# Reshaping a nanobody against signal peptidase I

The target is signal peptidase I from Pseudonocardia, a member of the enzyme family that cuts signal peptides from exported proteins. The site is a patch of largely hydrophobic strands, bordered by loops carrying several arginines.

Target sequence, possibly a single domain: MLADPQSARTRLVGRLLRIIRVQGDSMVPALHDGDRLLAVRPGPWRPLRPGVIVVGRVPAVAGGDGSALFIKRVLALPGEIARVPLDRLSAVQRSNDYRFGATIDGPDATWPVPAGHVFVKGDARDSADSVSWGAIPRGDLVGVVVARLPSS

Starting nanobody: QWQLVESGGGLVQAGGSLRLSCTASGFTISDLLMGWYRQTAGNEREWVAFIFPDGVTDYADSVEGRFTISRDNAKNTVYLQMNSLKPEDTAVYYCAAGDLSPPREIPEIYWGQGTPVTVSS

Predicted starting complex, target first:
Amino acid sequence: MLADPQSARTRLVGRLLRIIRVQGDSMVPALHDGDRLLAVRPGPWRPLRPGVIVVGRVPAVAGGDGSALFIKRVLALPGEIARVPLDRLSAVQRSNDYRFGATIDGPDATWPVPAGHVFVKGDARDSADSVSWGAIPRGDLVGVVVARLPSS
Amino acid sequence: QWQLVESGGGLVQAGGSLRLSCTASGFTISDLLMGWYRQTAGNEREWVAFIFPDGVTDYADSVEGRFTISRDNAKNTVYLQMNSLKPEDTAVYYCAAGDLSPPREIPEIYWGQGTPVTVSS
Repeated sequence: MLADPQSARTRLVGRLLRIIRVQGDSMVPALHDGDRLLAVRPGPWRPLRPGVIVVGRVPAVAGGDGSALFIKRVLALPGEIARVPLDRLSAVQRSNDYRFGATIDGPDATWPVPAGHVFVKGDARDSADSVSWGAIPRGDLVGVVVARLPSS
Repeated sequence: QWQLVESGGGLVQAGGSLRLSCTASGFTISDLLMGWYRQTAGNEREWVAFIFPDGVTDYADSVEGRFTISRDNAKNTVYLQMNSLKPEDTAVYYCAAGDLSPPREIPEIYWGQGTPVTVSS
């Protein structure tokens, strides 16, 4: 069974600021189900860089209905090449086609990231992310994580 | 060692004003996201205001128009000017600092000890 594509819920609490509740385990061990985060609308105050965590709309190819949200880590930016070691992919991911432009380069699968897109990946091995979905249009990002909130 | 020290809290009548200060020691705030939160007993901390390194600000709807966050990087200090205070503004107010520079880690929040504010009706 593939990982649940929806991995976050959000509530707007300011003009720029959202509260994020993590759903599921696609970001373990960095984030766990039920974790609460602050995220800000994308902008110059939190530039997109490899390694930042983003919230975005699940793409239609992954069953997104316009309201379902993912939370994943940015692996690569436009003009870069996303690179994932093959031994970090699940057996299902290794056997799936490379329909979003993947090329095998030695021990790695690689994807060029087109203009206007970001490549996102969950930290967990069994994550539904850009390995299966392709790169995400930047306009589908709704937040960049800026903090973890303490539990109440 | 990193510290944030809040001051300026106290008892004030509804409609009054207070100015909270938060001075950092052990680190420089100029490149950090600075903010204020507040908490009442038995509840989660509520975000109040942010100020970004470039000076962009954001406020919770409940305080918009009444509270102003500002920073003085030369004094390593962040302020919260609270005007037109209401009894529902009663809380412990916490200064917070977020270092947004590390790309592969969730930024940690560094918290002050808090300063109590009581607004009487």

Numbering runs sequentially along each chain and follows no antibody scheme. Every structure and outcome here is a computed prediction, untested by experiment.

Trial 1. The binder takes Phe50 to Trp in CDR2 and Ile106 to Leu in CDR3. Phe50 rests on target Leu17 and Leu38, and Ile106 sits among target Leu31, Ile53, Ala147 and Arg148. Predicted binding by this variant trails that of the starting design, which remains the running best. The variant cannot be placed reliably, so its contacts offer no explanation.

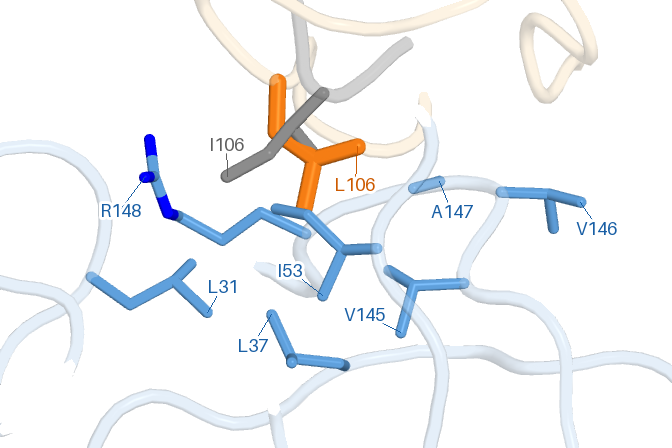
Binder Ile106 to Leu, with the old side chain gray, the new one orange, and target residues including Leu31, Ile53, Ala147 and Arg148 blue. These views use one predicted model apiece and draw its polar contacts as dashes; the text follows the consensus of the predictions, so the two can differ.

Trial 2. Binder Asp54 to Gly in CDR2 comes with Pro102 to Leu in CDR3. Neither old residue keeps steady contact with the target. The short version: likely much better binding, and both substitutions carry forward. The new residues make no lasting contact either, so any benefit may come indirectly, through loop shape or flexibility.

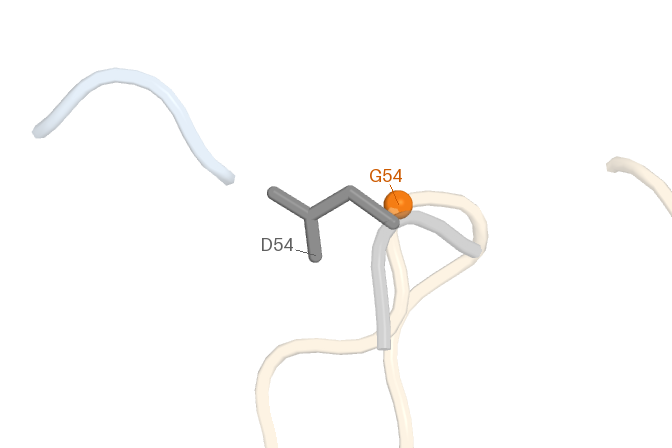
Binder Asp54 to Gly, with no target residue near enough to draw.

Trial 3. The binder's CDR3 is modified through Pro103 to Gly and Pro107 to Leu. Pro103 lies against target Gly51 and shares a backbone hydrogen bond with target Val52, while Pro107 rests on target Val146. Predicted affinity falls sharply. Gly103 only grazes the target, Leu107 shifts to target Ala147, and binder Ile106 loses target Ile53. The prolines may have been bracing the loop.

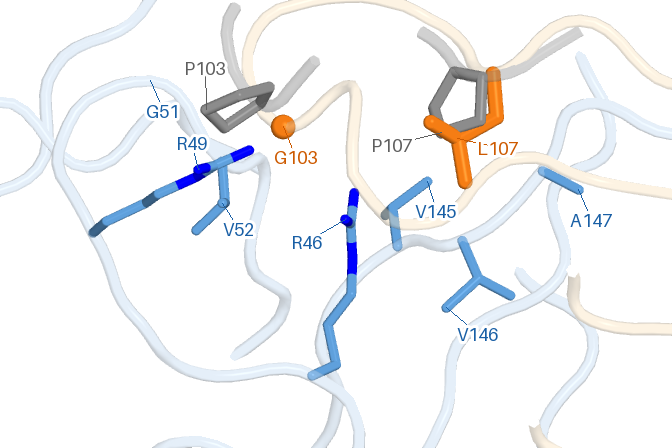
Binder Pro103 to Gly and Pro107 to Leu, near target Gly51, Val52, Val146 and Ala147.

Trial 4. Binder Pro107 to Gly removes the ring that lies on target Val146. Think of it as a large downgrade to predicted binding. Gly107 forms a backbone hydrogen bond with target Arg148, but binder Leu33, Val56 and Pro103 lose their respective contacts with target Val146, Trp45 and Val52. A few gains elsewhere apparently cannot repay those losses.

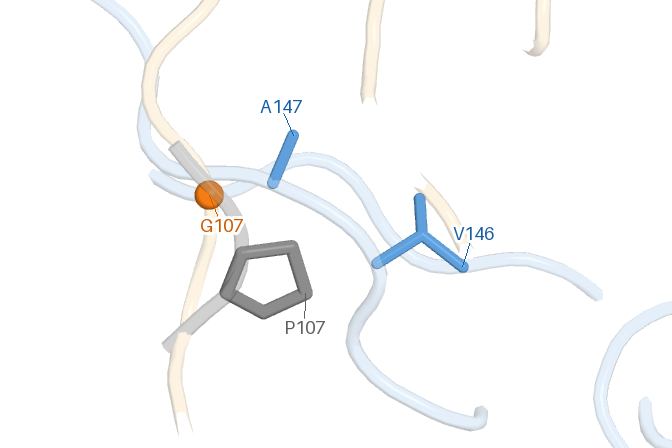
Binder Pro107 to Gly, beside target Val146 and Ala147.

Trial 5. Binder Glu105 to Ala joins Pro107 to Gly. Glu105 only brushes target Arg73, and Pro107 covers target Val146. Modelled binding trails far behind that of the running best. Ala105 finds no steady partner, Gly107 again bonds to target Arg148, and binder Leu33 again leaves target Val146. Poorer coverage of that valine is a plausible cost.

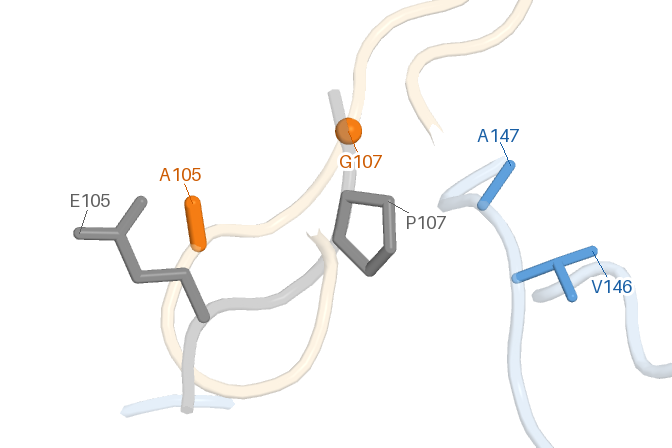
Binder Glu105 to Ala and Pro107 to Gly, with target Val146 and Ala147.

Trial 6. Binder Phe52 to Pro replaces a CDR2 ring that leans on target Val40 and Trp45. In short: likely much worse binding. Proline scarcely reaches that tryptophan, and binder Phe50 loses target Leu38. The substitution probably removes useful hydrophobic surface and may also distort the backbone.

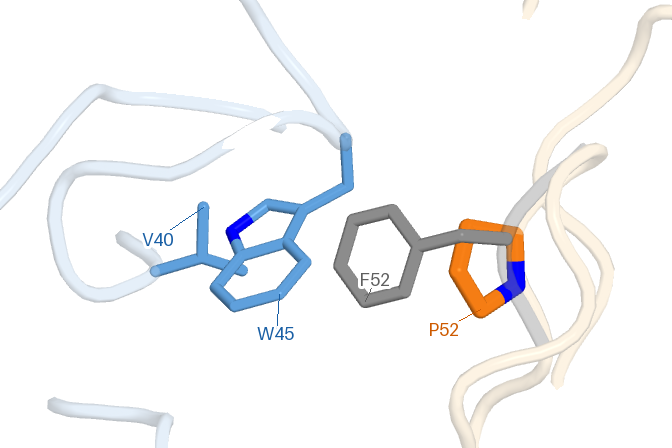
Binder Phe52 to Pro, facing target Val40 and Trp45.

Trial 7. Through Phe52 to Tyr, the binder adds a hydroxyl to that same ring against target Val40 and Trp45. Its computed affinity falls steeply. No dependable bound structure emerges, though one possibility is that a polar tip fits badly in this greasy spot.

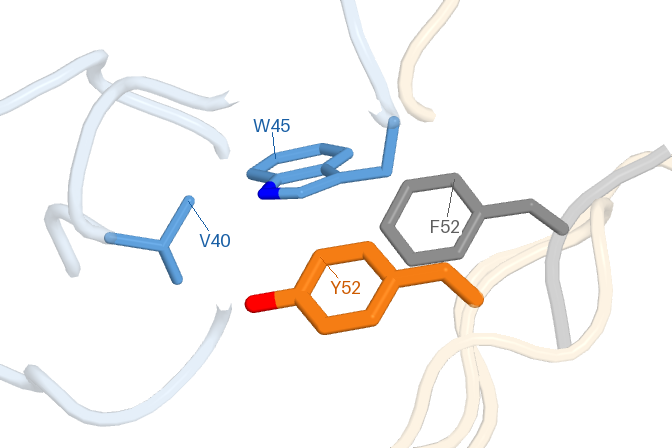
Binder Phe52 to Tyr, with target Val40 and Trp45.

Trial 8. The binder's CDR2 takes Phe52 to Val, Thr57 to Ile and Asp58 to Ile. Phe52 meets target Val40 and Trp45, Thr57 has a backbone hydrogen bond to target Arg15, and Asp58 hydrogen bonds to the backbone of target Arg15, Leu16 and Leu17. Think of the trio as a major downgrade to expected binding. The variant's placement is uncertain. Isoleucine cannot replace aspartate's side-chain hydrogen bonds, but any of the three could be responsible.

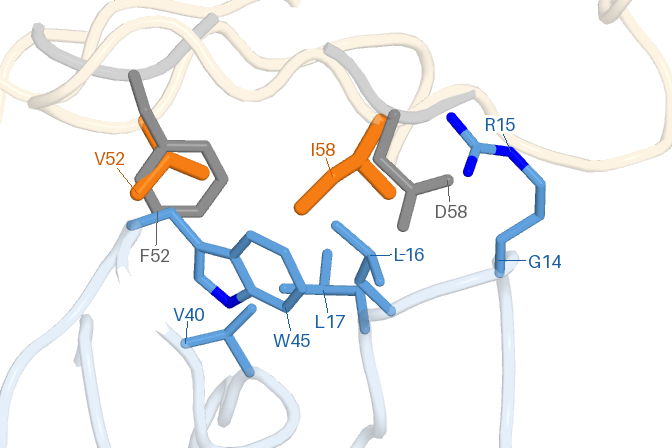
Binder Asp58 to Ile and Phe52 to Val, laid onto the earlier design's pose beside target Gly14 through Leu17, Val40 and Trp45.

Trial 9. The binder's CDR3 combines Gly98 to Thr, Glu105 to Ala and Pro107 to Gly. Gly98 has no steady partner, Glu105 skims target Arg73, and Pro107 sits on target Val146. Predicted binding surpasses that of the running best, and all three carry forward. Thr98 now presses against target Val146, and Gly107 bonds to that valine's backbone. Ala105 meets target Ile53 and makes a backbone hydrogen bond to target Arg46, while binder Glu46 gains a salt bridge with target Arg36. Only Thr98 separates this variant from trial 5, so it makes the difference in this setting, probably by restoring the packing lost with the proline.

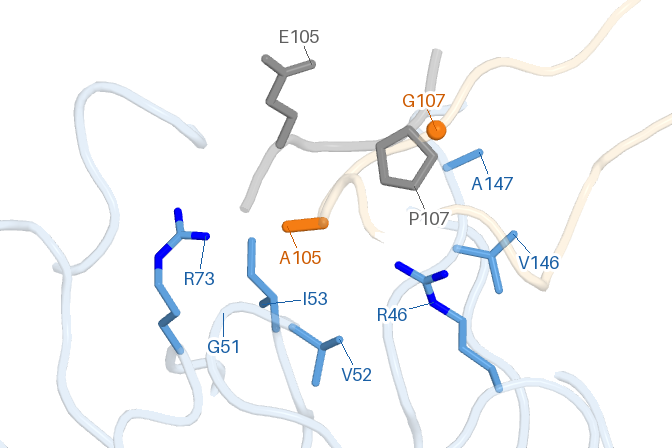
Binder Glu105 to Ala and Pro107 to Gly, among target Arg46, Ile53, Arg73 and Val146.

Trial 10. Binder Tyr59 to Ile in CDR2 accompanies Gly107 to Lys. Tyr59 grazes target Gly14, and Gly107 bonds to the backbone of target Val146. The short version: likely worse binding. Lys107 keeps that bond but brings a positive charge close to target Arg46. Ile59 gains a backbone hydrogen bond to target Arg15 as binder Asp58 loses its bond there. Either charge repulsion or the CDR2 rearrangement could explain the drop.

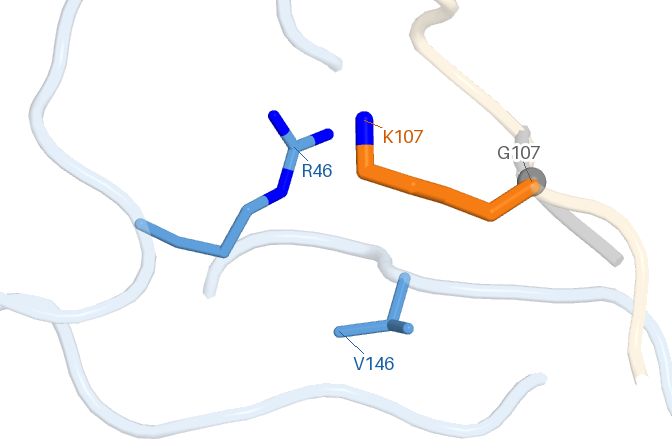
Binder Gly107 to Lys, beside target Arg46 and Val146.

Trial 11. The binder is modified through Leu102 to Ser, where leucine makes a backbone hydrogen bond to target Arg46. Predicted affinity rises, and Ser102 joins the running best. Serine keeps the bond and adds another to target Arg49. A small polar residue plausibly settles against this charged loop more easily than leucine does.

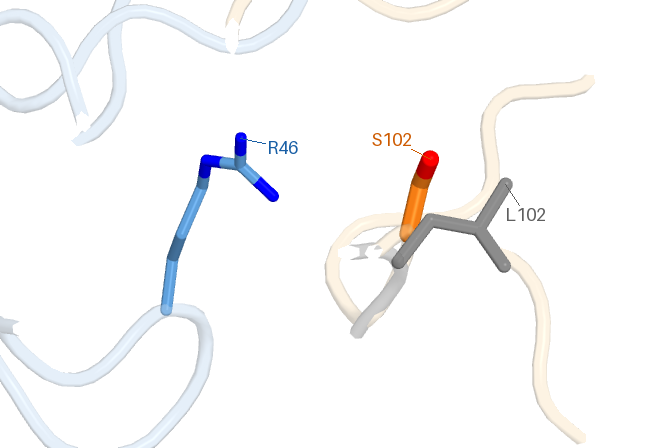
Binder Leu102 to Ser, next to target Arg46.

Trial 12. The binder takes Phe52 to Leu, Asp58 to Leu and, in CDR3, Ser101 to Glu. Phe52 now touches target Leu16, Leu17, Val40 and Trp45, Asp58 grips the target backbone from Arg15 through Leu17, and Ser101 brushes target Trp45 and Arg46. Think of this set as a steep downgrade to modelled binding. No trustworthy pose results. As in trial 8, losing Asp58 is a suspect, though its effect is not isolated.

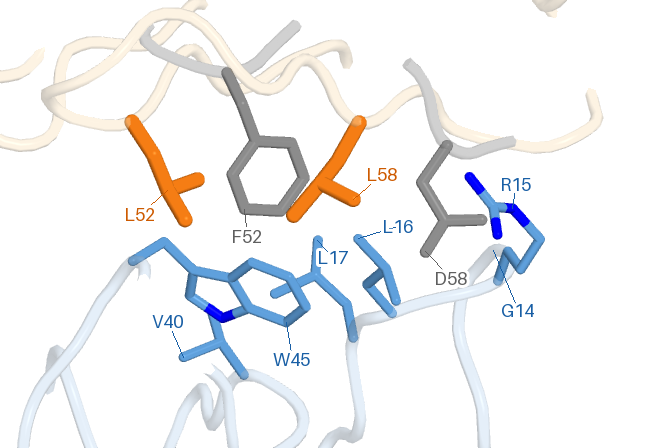
Binder Asp58 to Leu and Phe52 to Leu, with target Gly14 through Leu17, Val40 and Trp45.

Trial 13. Binder Thr57 to Glu changes a residue with a backbone hydrogen bond to target Arg15. Predicted binding resembles that of the running best, which keeps Thr57. Glutamate only skims that arginine and forms no salt bridge, suggesting that this position contributes little.

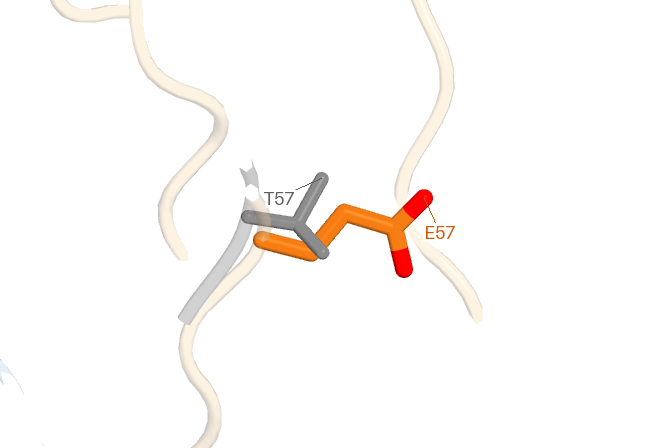
Binder Thr57 to Glu, with no target residue close enough to show.

Trial 14. The binder's CDR3 takes Pro103 to Asp, Arg104 to Trp and Ala105 to Arg. Pro103 grazes target Arg49, the other two make backbone hydrogen bonds to target Arg46, and Ala105 also touches target Ile53. In brief: likely much worse binding. Asp103 gains a salt bridge with target Arg49, Trp104 trades target Arg46 for Gly51 and Arg73, and Arg105 keeps its bond but loses target Ile53. The contacts do not clearly explain so large a fall, though the added bulk may fit poorly.

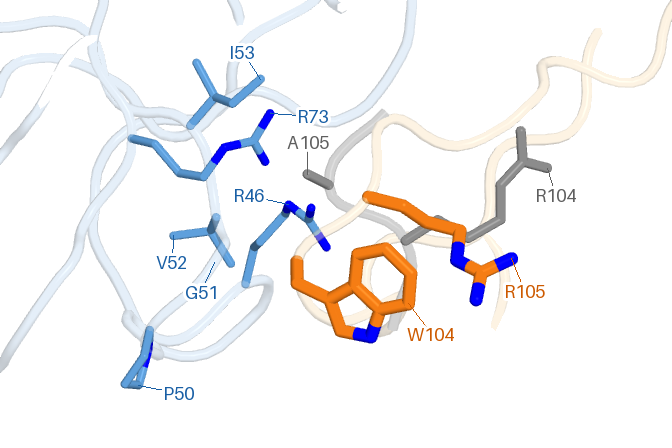
Binder Arg104 to Trp and Ala105 to Arg, near target Arg46, Gly51, Ile53 and Arg73.

Trial 15. The binder changes through Phe52 to Leu and Tyr59 to Asp. Phe52 lies among target Leu16, Leu17, Val40 and Trp45, and Tyr59 brushes target Val13 and Gly14. Computed affinity holds about steady, and neither substitution is kept. Leu52 retains only target Trp45, while Asp59 adds a backbone hydrogen bond to target Arg15. Leucine may be a passable hydrophobic stand-in, or Asp59 may offset its cost.

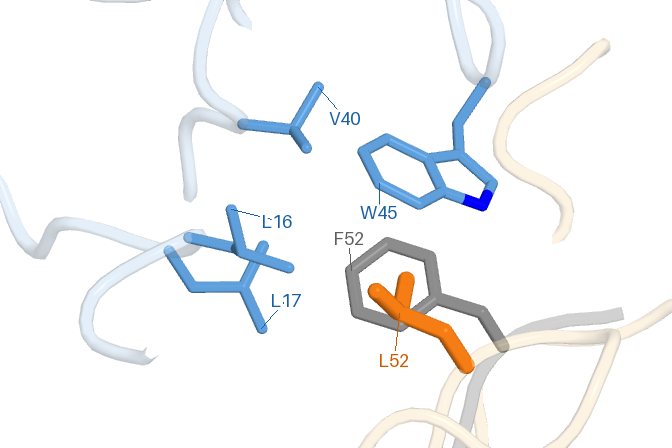
Binder Phe52 to Leu, among target Leu16, Leu17, Val40 and Trp45.

The best design overall comes from trial 11 and is predicted to bind far better than the start, with a confidently modelled interface. Relative to the start, it carries Asp54 to Gly, Gly98 to Thr, Pro102 to Ser, Glu105 to Ala and Pro107 to Gly.

Final nanobody: QWQLVESGGGLVQAGGSLRLSCTASGFTISDLLMGWYRQTAGNEREWVAFIFPGGVTDYADSVEGRFTISRDNAKNTVYLQMNSLKPEDTAVYYCAATDLSSPRAIGEIYWGQGTPVTVSS

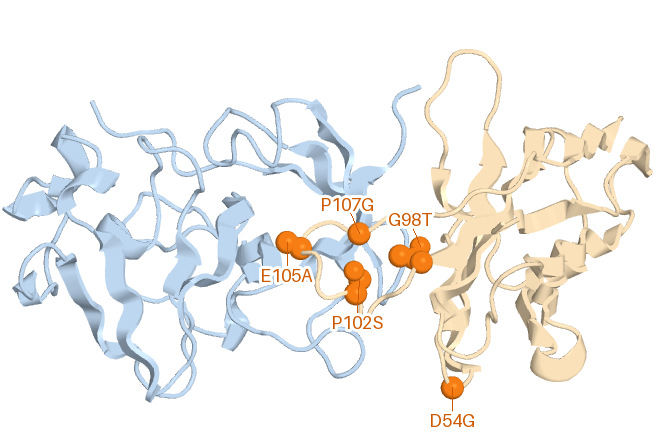
The whole final complex, with the target pale blue, the binder pale orange, and side chains that differ from the start as orange spheres.

Against this target, the predictions favor hydrophobic packing on the strands and hydrogen bonds along the loops. In the binder's CDR2, that means Phe50 on target Leu17 and Leu38, Phe52 against target Val40 and Trp45, and Asp58 bonding to the target backbone from Arg15 through Leu17. The binder's framework contributes too, with Tyr37, Trp47 and Trp111 supplying aromatic surface and Glu44 pairing with target Arg21 and Arg36, although no trial varies them.

In the binder's CDR3, the predictions favor hydrophobic Leu100, Ile106 and Ile109 around target Val146 and Ala147, with small residues at 102 and 105 beside target Arg46. They favor binder Gly107 only in the company of Thr98. They disfavor proline or tyrosine at binder position 52. Less certainly, because these substitutions come in groups, they also argue against a hydrophobic residue at binder position 58, lysine at 107, and extra bulk at 104 and 105.